Minibinder mutations against a STAS domain-containing protein

The surface that the binder covers on its target, a STAS domain-containing protein, is formed by two helices and the loops beside them. The helices carry aliphatic side chains alongside small polar and basic ones, while the loops present acidic residues, phenylalanine and methionine. The binder is an 84-residue minibinder that meets this surface with its first and fourth helices.

Target sequence: MDQEGQDPTFTATGAVDGDRVVVTVTGEVDMSTAGALFETATPERITGATIDLRAVTFFDSAAIHTLIRLAERYPETLEVIPSERVRRVLDISGLGGQPWLRSH

Starting binder sequence: MSERERELVEQGEGSVARAERYGGPLFREFLRAGERAGDDPEAVAEAFARKVEELRREEPEEIRRNAFHFYLSYLLYRAARALQ

This is the structural model for those sequences.
């Protein structure tokens, strides 16, 4: 059994729609994967981003830092779709009221 | 324990494990300082600030890189501990 079949595998898949990118994220977002999320969310000629975190299985301080960097990159045009898990982590971290965080 | 509570415990324990893996003994000093400060969030923040100042002279790059992560990992740990 290879690890890919039994362990969560991080993916971040970007789909460009006009001047926005929609990034669908699965798996664990931590220090080893957060860079890939940021790169996927910041292609050239993009002025806004939607980060779909509904399939994320782990979300720690490195993931939070990456969302903060993205909010600085897209100060008015970032949207983040949380799961209940992600929302709770953001709430505990003091970020549950950010304008970029979509209500569910 | 509900599934939501189990998920939060997993988040807190995973956050500590990752902070320990990347910060090692340095993170454990912050963990002890936070636990010693008790339950008041302001006291915890002050304890962390003092620990940053204490260690900045000896470990400046490690503190610069990791202080944010140590603090947030501790907050997630506390939330998880509160459920147990």
């Amino acid at each position: 059994m290879d690890q890919e079949g039994q362990d969560p595998t991080f993916t971040a898949t970007g789909a460009v729609d006009g001047d926005r990118v929609v990034v669908t994220v699965t798996g664990e977002v931590d220090m080893s994967t957060a860079g890939a999320l940021f790169e996927t969310a910041t292609p050239e000629r993009i002025t806004g981003a939607t980060i779909d975190l509904r399939a994320v299985t782990f979300f720690d301080s490195a993931a939070i830092h990456t969302l903060i960097r993205l909010a600085e990159r897209y100060p008015e045009t970032l949207e983040v779709i949380p799961s209940e898990r992600v929302r709770r982590v953001l709430d505990i971290s003091g970020l549950g009221g950010q304008p970029w965080l979509r209500s569910h | 324990m509900s599934e939501r509570e189990r998920e939060l415990v997993e988040q807190g324990e995973g956050s500590v494990a990752r902070a320990e893996r990347y910060g090692g003994p340095l993170f454990r000093e912050f963990l002890r300082a936070g636990e010693r400060a008790g339950d008041d969030p302001e006291a915890v923040a002050e304890a962390f600030a003092r620990k940053v100042e204490e260690l900045r002279r000896e470990e400046p790059e490690e503190i610069r890189r990791n202080a944010f992560h140590f603090y947030l990992s501790y907050l997630l740990y506390r939330a998880a501990r509160a459920l147990q």

Every structure and binding outcome here comes from computation rather than experiment. Each trial makes one mutation in the template, meaning the best design so far, and is compared with that template.

1. The variant with lysine in place of His69, set against the template, is predicted to be a far weaker binder. His69, on the binder's fourth helix, lies against the target's Met31, Ser61, Ala62 and His65 and hydrogen-bonds to Ser61. The lysine variant has no reliable bound structure, but a flexible, charged chain is probably a poor substitute for a compact polar ring here.

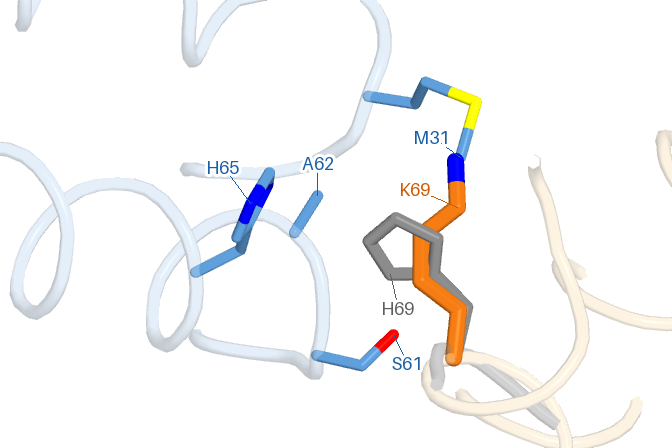
Lysine (orange) in place of binder His69 (gray), with the variant laid onto the earlier design's pose and target Met31, Ser61, Ala62 and His65 in blue. Here and below, any dashes link polar atoms that lie close in one sampled model; the text counts only contacts that most of the models share.

2. With tyrosine in place of Gly14, predicted binding comes out far weaker than for the template. Gly14, on the binder's first helix, only grazes the target's Phe58. The variant cannot be placed on the target with confidence, so the new ring's contacts are unknown. The helix may pass too close to the target at this point to accommodate a bulky side chain.

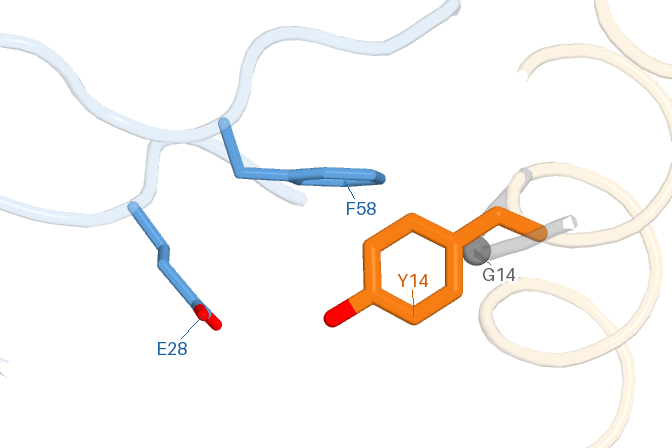
Tyrosine in place of binder Gly14, with target Glu28 and Phe58.

3. Tryptophan in place of Phe68, versus the template, is predicted to bind more weakly. Phe68, on the binder's fourth helix, rests on the target's His65 and Ile68. Tryptophan keeps these partners and also reaches the target's Ser61 and Ile64. The contacts do not explain the loss, though they show that touching more of the target need not improve a design.

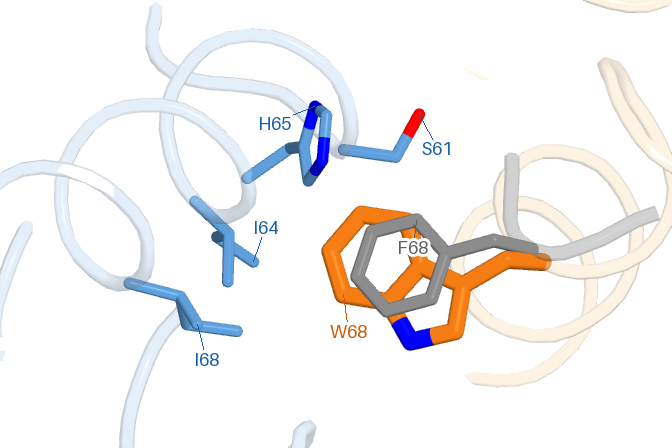
Tryptophan in place of binder Phe68, with target Ser61, Ile64, His65 and Ile68.

4. Next to the template, the variant with asparagine in place of Ser15 is expected to bind far worse. Ser15, on the binder's first helix, makes only glancing contact with the target's Phe58 and Asp60. No dependable arrangement of the complex emerges with asparagine. One reading is that the space beside this target loop admits a hydroxyl but not a larger amide.

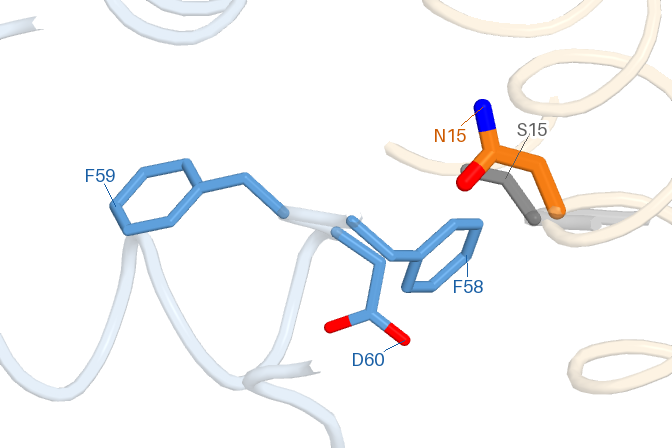
Asparagine in place of binder Ser15, with target Phe58, Phe59 and Asp60.

5. The variant with aspartate in place of Gln11, set against the template, is modelled as a weaker binder. Gln11, on the binder's first helix, lies against the target's Phe58, Arg85 and Val89 and hydrogen-bonds to Arg85 and the backbone of Phe59. Aspartate retains only Arg85, now through a salt bridge, and the binder's Leu8 loses contact with the target's Ile92. The new charge pair apparently cannot replace the reach and hydrogen bond donor of glutamine.

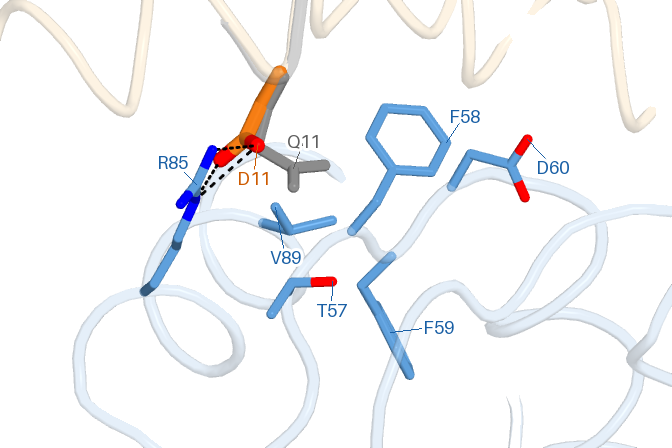
Aspartate in place of binder Gln11, with target residues including Phe58, Phe59, Arg85 and Val89.

6. With methionine in place of Arg18, computed binding comes out far weaker than for the template. Arg18, on the binder's first helix, forms salt bridges with the target's Glu28 and Asp30 and leans on Asp30 and Phe58. The variant has no trustworthy placement. Methionine offers a long chain without a charge, which suggests that pairing with the acidic loop matters.

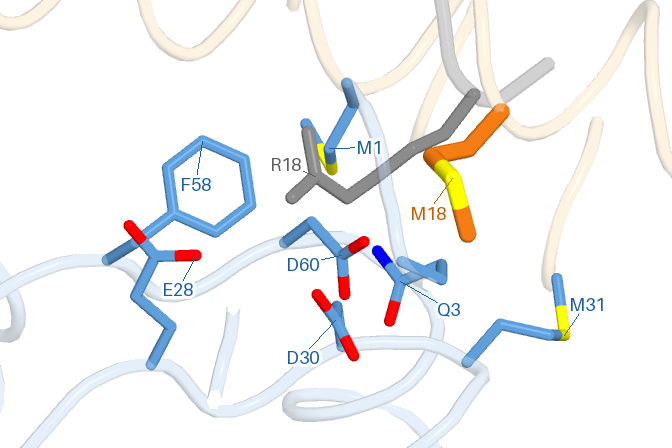
Methionine in place of binder Arg18, with target residues including Glu28, Asp30, Phe58 and Asp60.

7. Leucine in place of Phe68, versus the template, gives far weaker predicted binding. The mutation removes the ring that sits against the target's His65 and Ile68, and the bound arrangement becomes uncertain. Since leucine is also hydrophobic, and tryptophan costs less, this site seems to prefer a flat aromatic face of about phenylalanine's size.

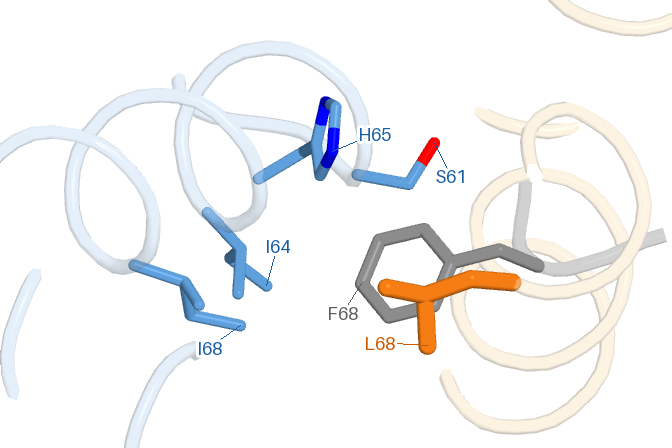
Leucine in place of binder Phe68, with target Ser61, Ile64, His65 and Ile68.

8. Next to the template, the variant with valine in place of Gln11 is predicted to bind far worse. There is no reliable complex to inspect, but a valine side chain cannot make glutamine's hydrogen bonds to the target's Arg85 and Phe59 backbone. Valine and aspartate are both shorter than glutamine and lack its amide, so length and hydrogen bonding probably both count.

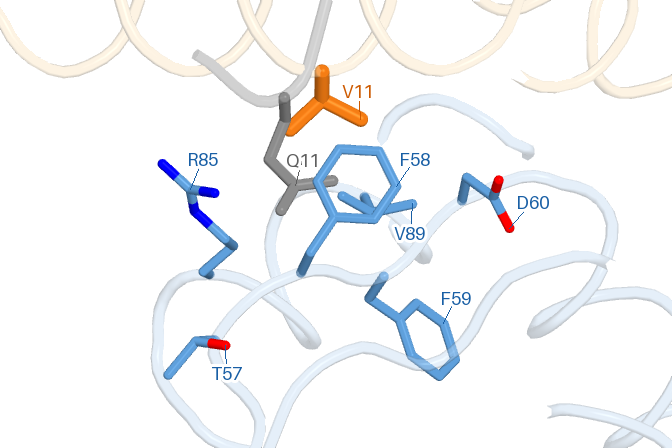
Valine in place of binder Gln11, with target residues including Phe58, Phe59, Arg85 and Val89.

9. The variant with phenylalanine in place of His69, set against the template, is computed to be a far weaker binder. Phenylalanine keeps a ring but is larger and cannot hydrogen-bond to the target's Ser61 as histidine does. The variant finds no convincing position on the target, which suggests that aromatic character alone is not enough here.

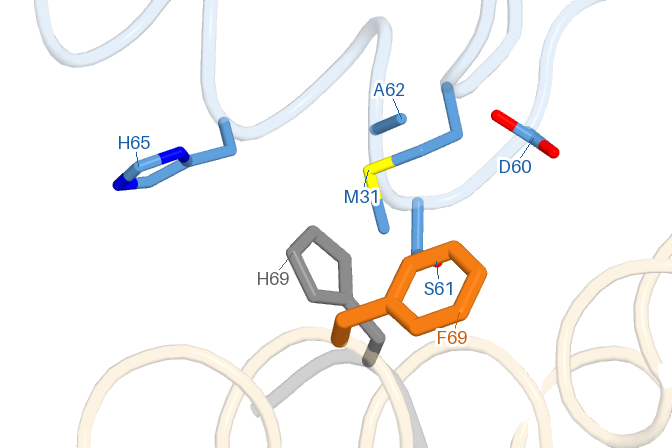
Phenylalanine in place of binder His69, with target Met31, Asp60, Ser61, Ala62 and His65.

10. With lysine in place of Leu75, predicted binding comes out stronger than for the template. Leu75, on the binder's fourth helix, hardly reaches the target's Ile92. Lysine lies against that residue and hydrogen-bonds to its backbone. The likely advantage is a side chain that does both jobs, with methylene groups for packing and an amine for a backbone carbonyl. This variant becomes the template, and Lys75 is carried forward.

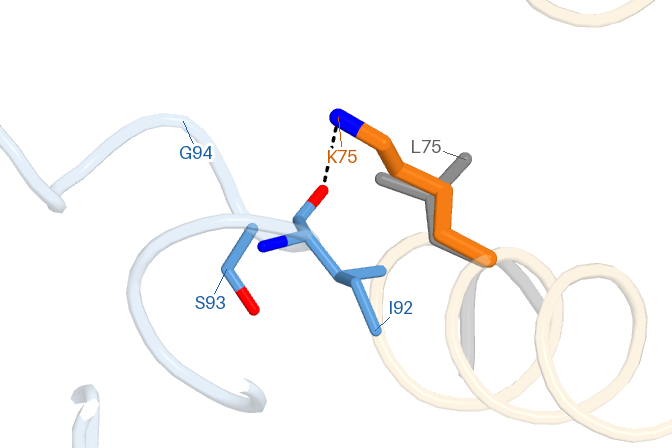
Lysine in place of binder Leu75, with target Ile92, Ser93 and Gly94.

11. Arginine in place of Gly14, versus the template, is expected to bind more weakly. Where glycine only brushes the target's Phe58, arginine presses against it and forms a salt bridge with the target's Glu28. However, the binder's Gln11 loses its hydrogen bond and packing with the target's Arg85, and the binder's Arg18 loses a salt bridge that it makes with the target's Asp60 in this template. As with tyrosine, added bulk appears to disturb the fit.

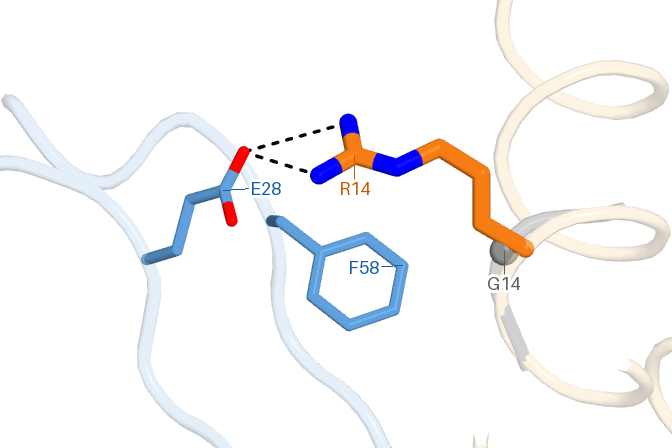
Arginine in place of binder Gly14, with target Glu28 and Phe58.

12. Next to the template, the variant with methionine in place of Ser15 is modelled as binding far worse. Methionine turns serine's light touch into packing against the target's Phe58, Asp60 and Ser61. The binder's Phe68 also reaches the target's Ile64, and the binder's His69 adds hydrogen bonding with the target's Ser61. Meanwhile, the binder's Glu7 and Gln11 stop packing against the target's Arg85, and the binder's Arg18 loses its salt bridge to the target's Asp60. Together with the asparagine result, this suggests that larger side chains here unseat the first helix.

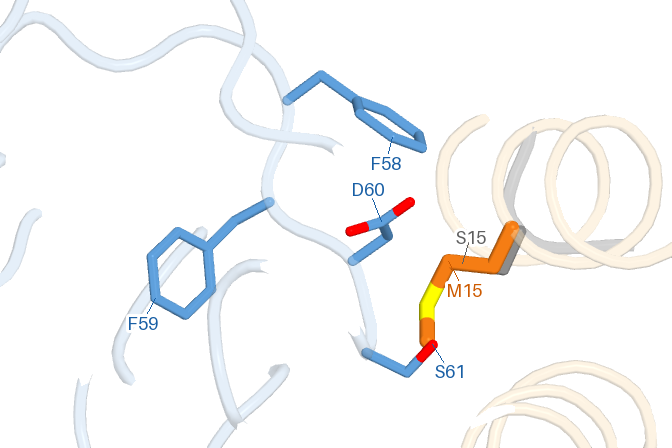
Methionine in place of binder Ser15, with target Phe58, Phe59, Asp60 and Ser61.

13. The variant with aspartate in place of His69, set against the template, is predicted to be a far weaker binder. Its position on the target is unresolved. Aspartate removes the ring that fits among the target's Met31, Ser61 and Ala62 and introduces a negative charge. Basic, aromatic and acidic replacements all fare badly, so the site probably depends on histidine's combination of shape and hydrogen bonding.

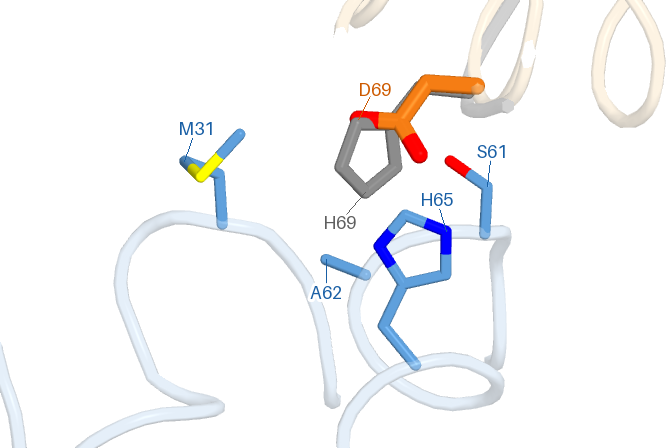
Aspartate in place of binder His69, with target Met31, Ser61, Ala62 and His65.

14. With proline in place of Glu10, modelled binding comes out far weaker than for the template. The binder's Glu10 only skims the target's Phe58 and Arg85 in this template, so lost contacts explain little, and the variant yields no credible complex. Proline lacks the backbone NH needed for helical hydrogen bonding and may distort the first helix right beside the binder's Gln11.

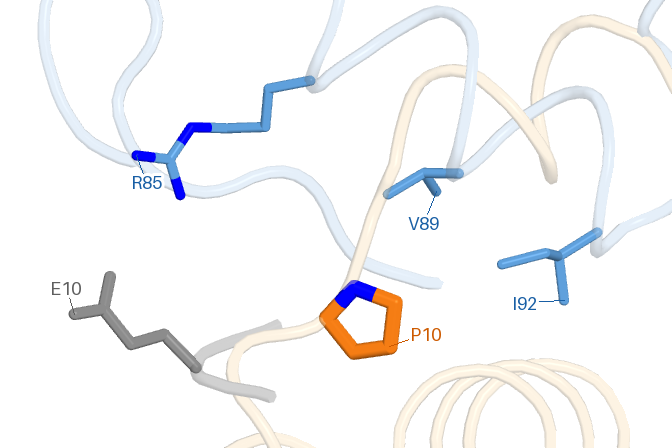
Proline in place of binder Glu10, with the variant laid onto the earlier design's pose and target Arg85, Val89 and Ile92 drawn.

15. Isoleucine in place of Arg18, versus the template, gives far weaker computed binding. In this template the arginine pairs with the target's Glu28, Asp30 and Asp60 and rests against Asp30 and Phe58. The variant cannot be positioned reliably. Isoleucine, like methionine, has no charge to offer these carboxylates, which is the probable cause of both losses.

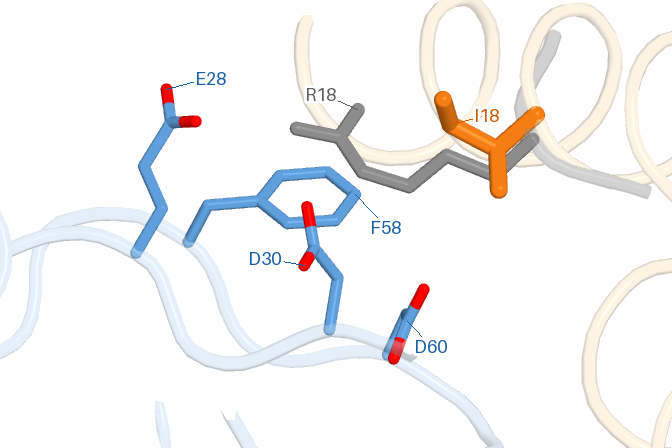
Isoleucine in place of binder Arg18, with the variant laid onto the earlier design's pose and target Glu28, Asp30, Phe58 and Asp60 drawn.

16. Next to the template, the variant with alanine in place of Arg4 is predicted to bind better. Arg4, early in the binder's first helix, packs and forms a salt bridge with the target's Glu84. Its backbone hydrogen-bonds to the target's Arg88, but the two positive side chains lie close together. Alanine keeps only a faint contact with Arg88. Elsewhere, the binder's Phe68 gains contact with the target's Ser61, and the binder's Arg18 loses its salt bridge to the target's Asp60. Relief of charge repulsion may outweigh the lost bonds. This variant, carrying Ala4 and Lys75, becomes the template.

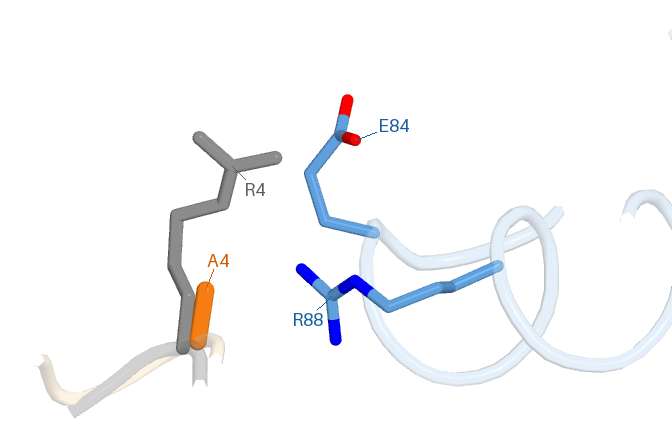
Alanine in place of binder Arg4, with target Glu84 and Arg88.

17. The variant with arginine in place of Gly14, set against the new template, is expected to be a far weaker binder. As in trial 11, arginine replaces glycine's slight contact with packing against the target's Phe58 and a salt bridge to Glu28. The binder's Gln11 again lets go of the target's Arg85, and the binder's Glu10 loses the salt bridge that it now makes with the same residue. Both arginine trials suggest that reaching Glu28 from here costs more at Arg85 than it gains.

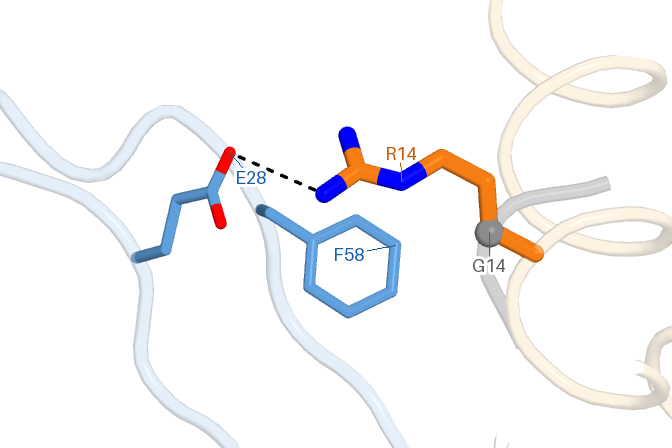
Arginine in place of binder Gly14, with target Glu28 and Phe58.

18. With histidine in place of Arg18, predicted binding comes out far weaker than for the template. Histidine touches the target's Asp30 and hydrogen-bonds to Asp60, but the salt bridges to Glu28 and Asp30 and the packing against Phe58 disappear. Hydrogen bonds from the binder's Gln11 and Tyr22 to the target's Arg85 and Met31 backbone also go, amid other shifts in packing. Shorter and mostly uncharged, histidine seems no more able than methionine or isoleucine to satisfy the acidic loop.

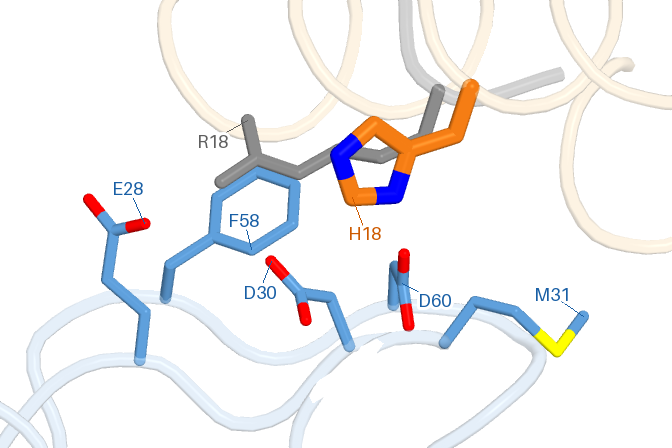
Histidine in place of binder Arg18, with target Glu28, Asp30, Met31, Phe58 and Asp60.

19. Glutamate in place of Leu8, versus the template, gives far weaker modelled binding. Leu8, on the binder's first helix, sits against the target's Ile92, and the variant has no well-defined bound structure. Glutamate would put a carboxylate against a hydrocarbon side chain, probably losing the hydrophobic contact and making the charge costly to bury.

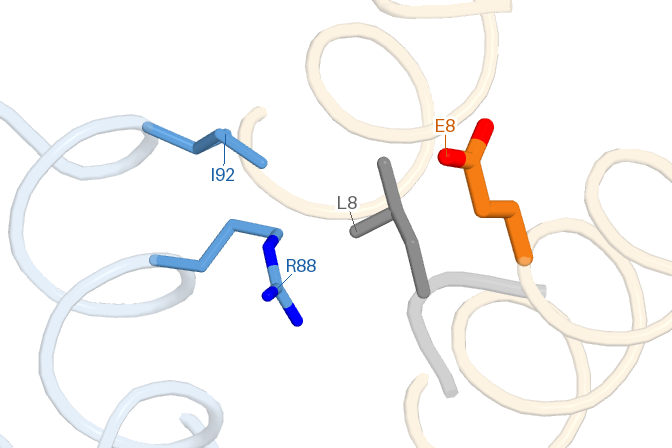
Glutamate in place of binder Leu8, with the variant laid onto the earlier design's pose and target Arg88 and Ile92 drawn.

The best design overall comes from trial 16 and carries alanine in place of Arg4 and lysine in place of Leu75. It is predicted to bind far better than the starting design, and its interface is modelled with confidence.

Final binder sequence: MSEAERELVEQGEGSVARAERYGGPLFREFLRAGERAGDDPEAVAEAFARKVEELRREEPEEIRRNAFHFYLSYKLYRAARALQ

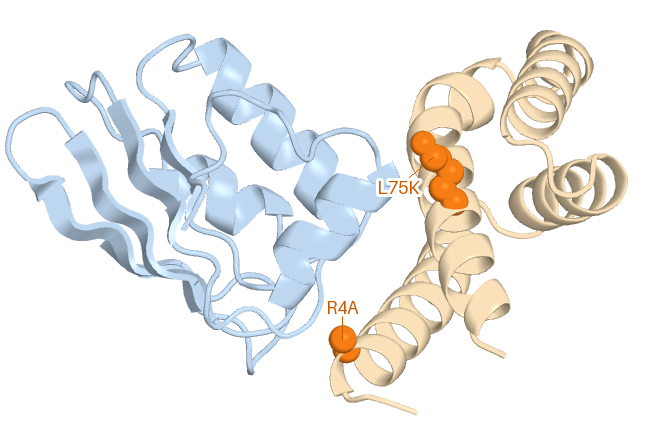
The whole final complex, with the target in pale blue, the binder in pale orange and the binder's changed side chains, Ala4 and Lys75, as orange spheres.

On the binder's first helix, the predictions favor a long, positively charged side chain at position 18, where arginine meets the target's Glu28 and Asp30. They favor glutamine at position 11, whose amide reaches the target's Phe59 backbone and Arg85, and a hydrophobic residue such as leucine at position 8, against the target's Ile92. Positions 14 and 15 do best with their small glycine and serine, and position 4, beside the target's Arg88, does better with alanine than with arginine.

On the fourth helix, they favor histidine at position 69 beside the target's Ser61, phenylalanine at position 68 against the target's His65 and Ile68, and lysine at position 75. The lysine's contact with the target's Ile92 is not among the final design's main contacts, so its role there is less certain. The binder's Leu72, Leu76 and Ala79 cover the patch around the target's Ile64, Val89 and Ile92. The binder's Glu7 and Glu10 pair with the target's Arg85, and the binder's Tyr22 hydrogen-bonds to the target's Met31 backbone and Asp60. Apart from proline at position 10, alternatives to these residues are untested.

The predictions argue against removing the charge that faces the acidic loop, replacing the rings at positions 68 and 69, shortening position 11, adding bulk at positions 14 or 15, putting proline within the first helix, or setting an acid against the target's Ile92. Added contacts are no guarantee of better predicted binding, especially when they come with a looser hold on the target's Arg85.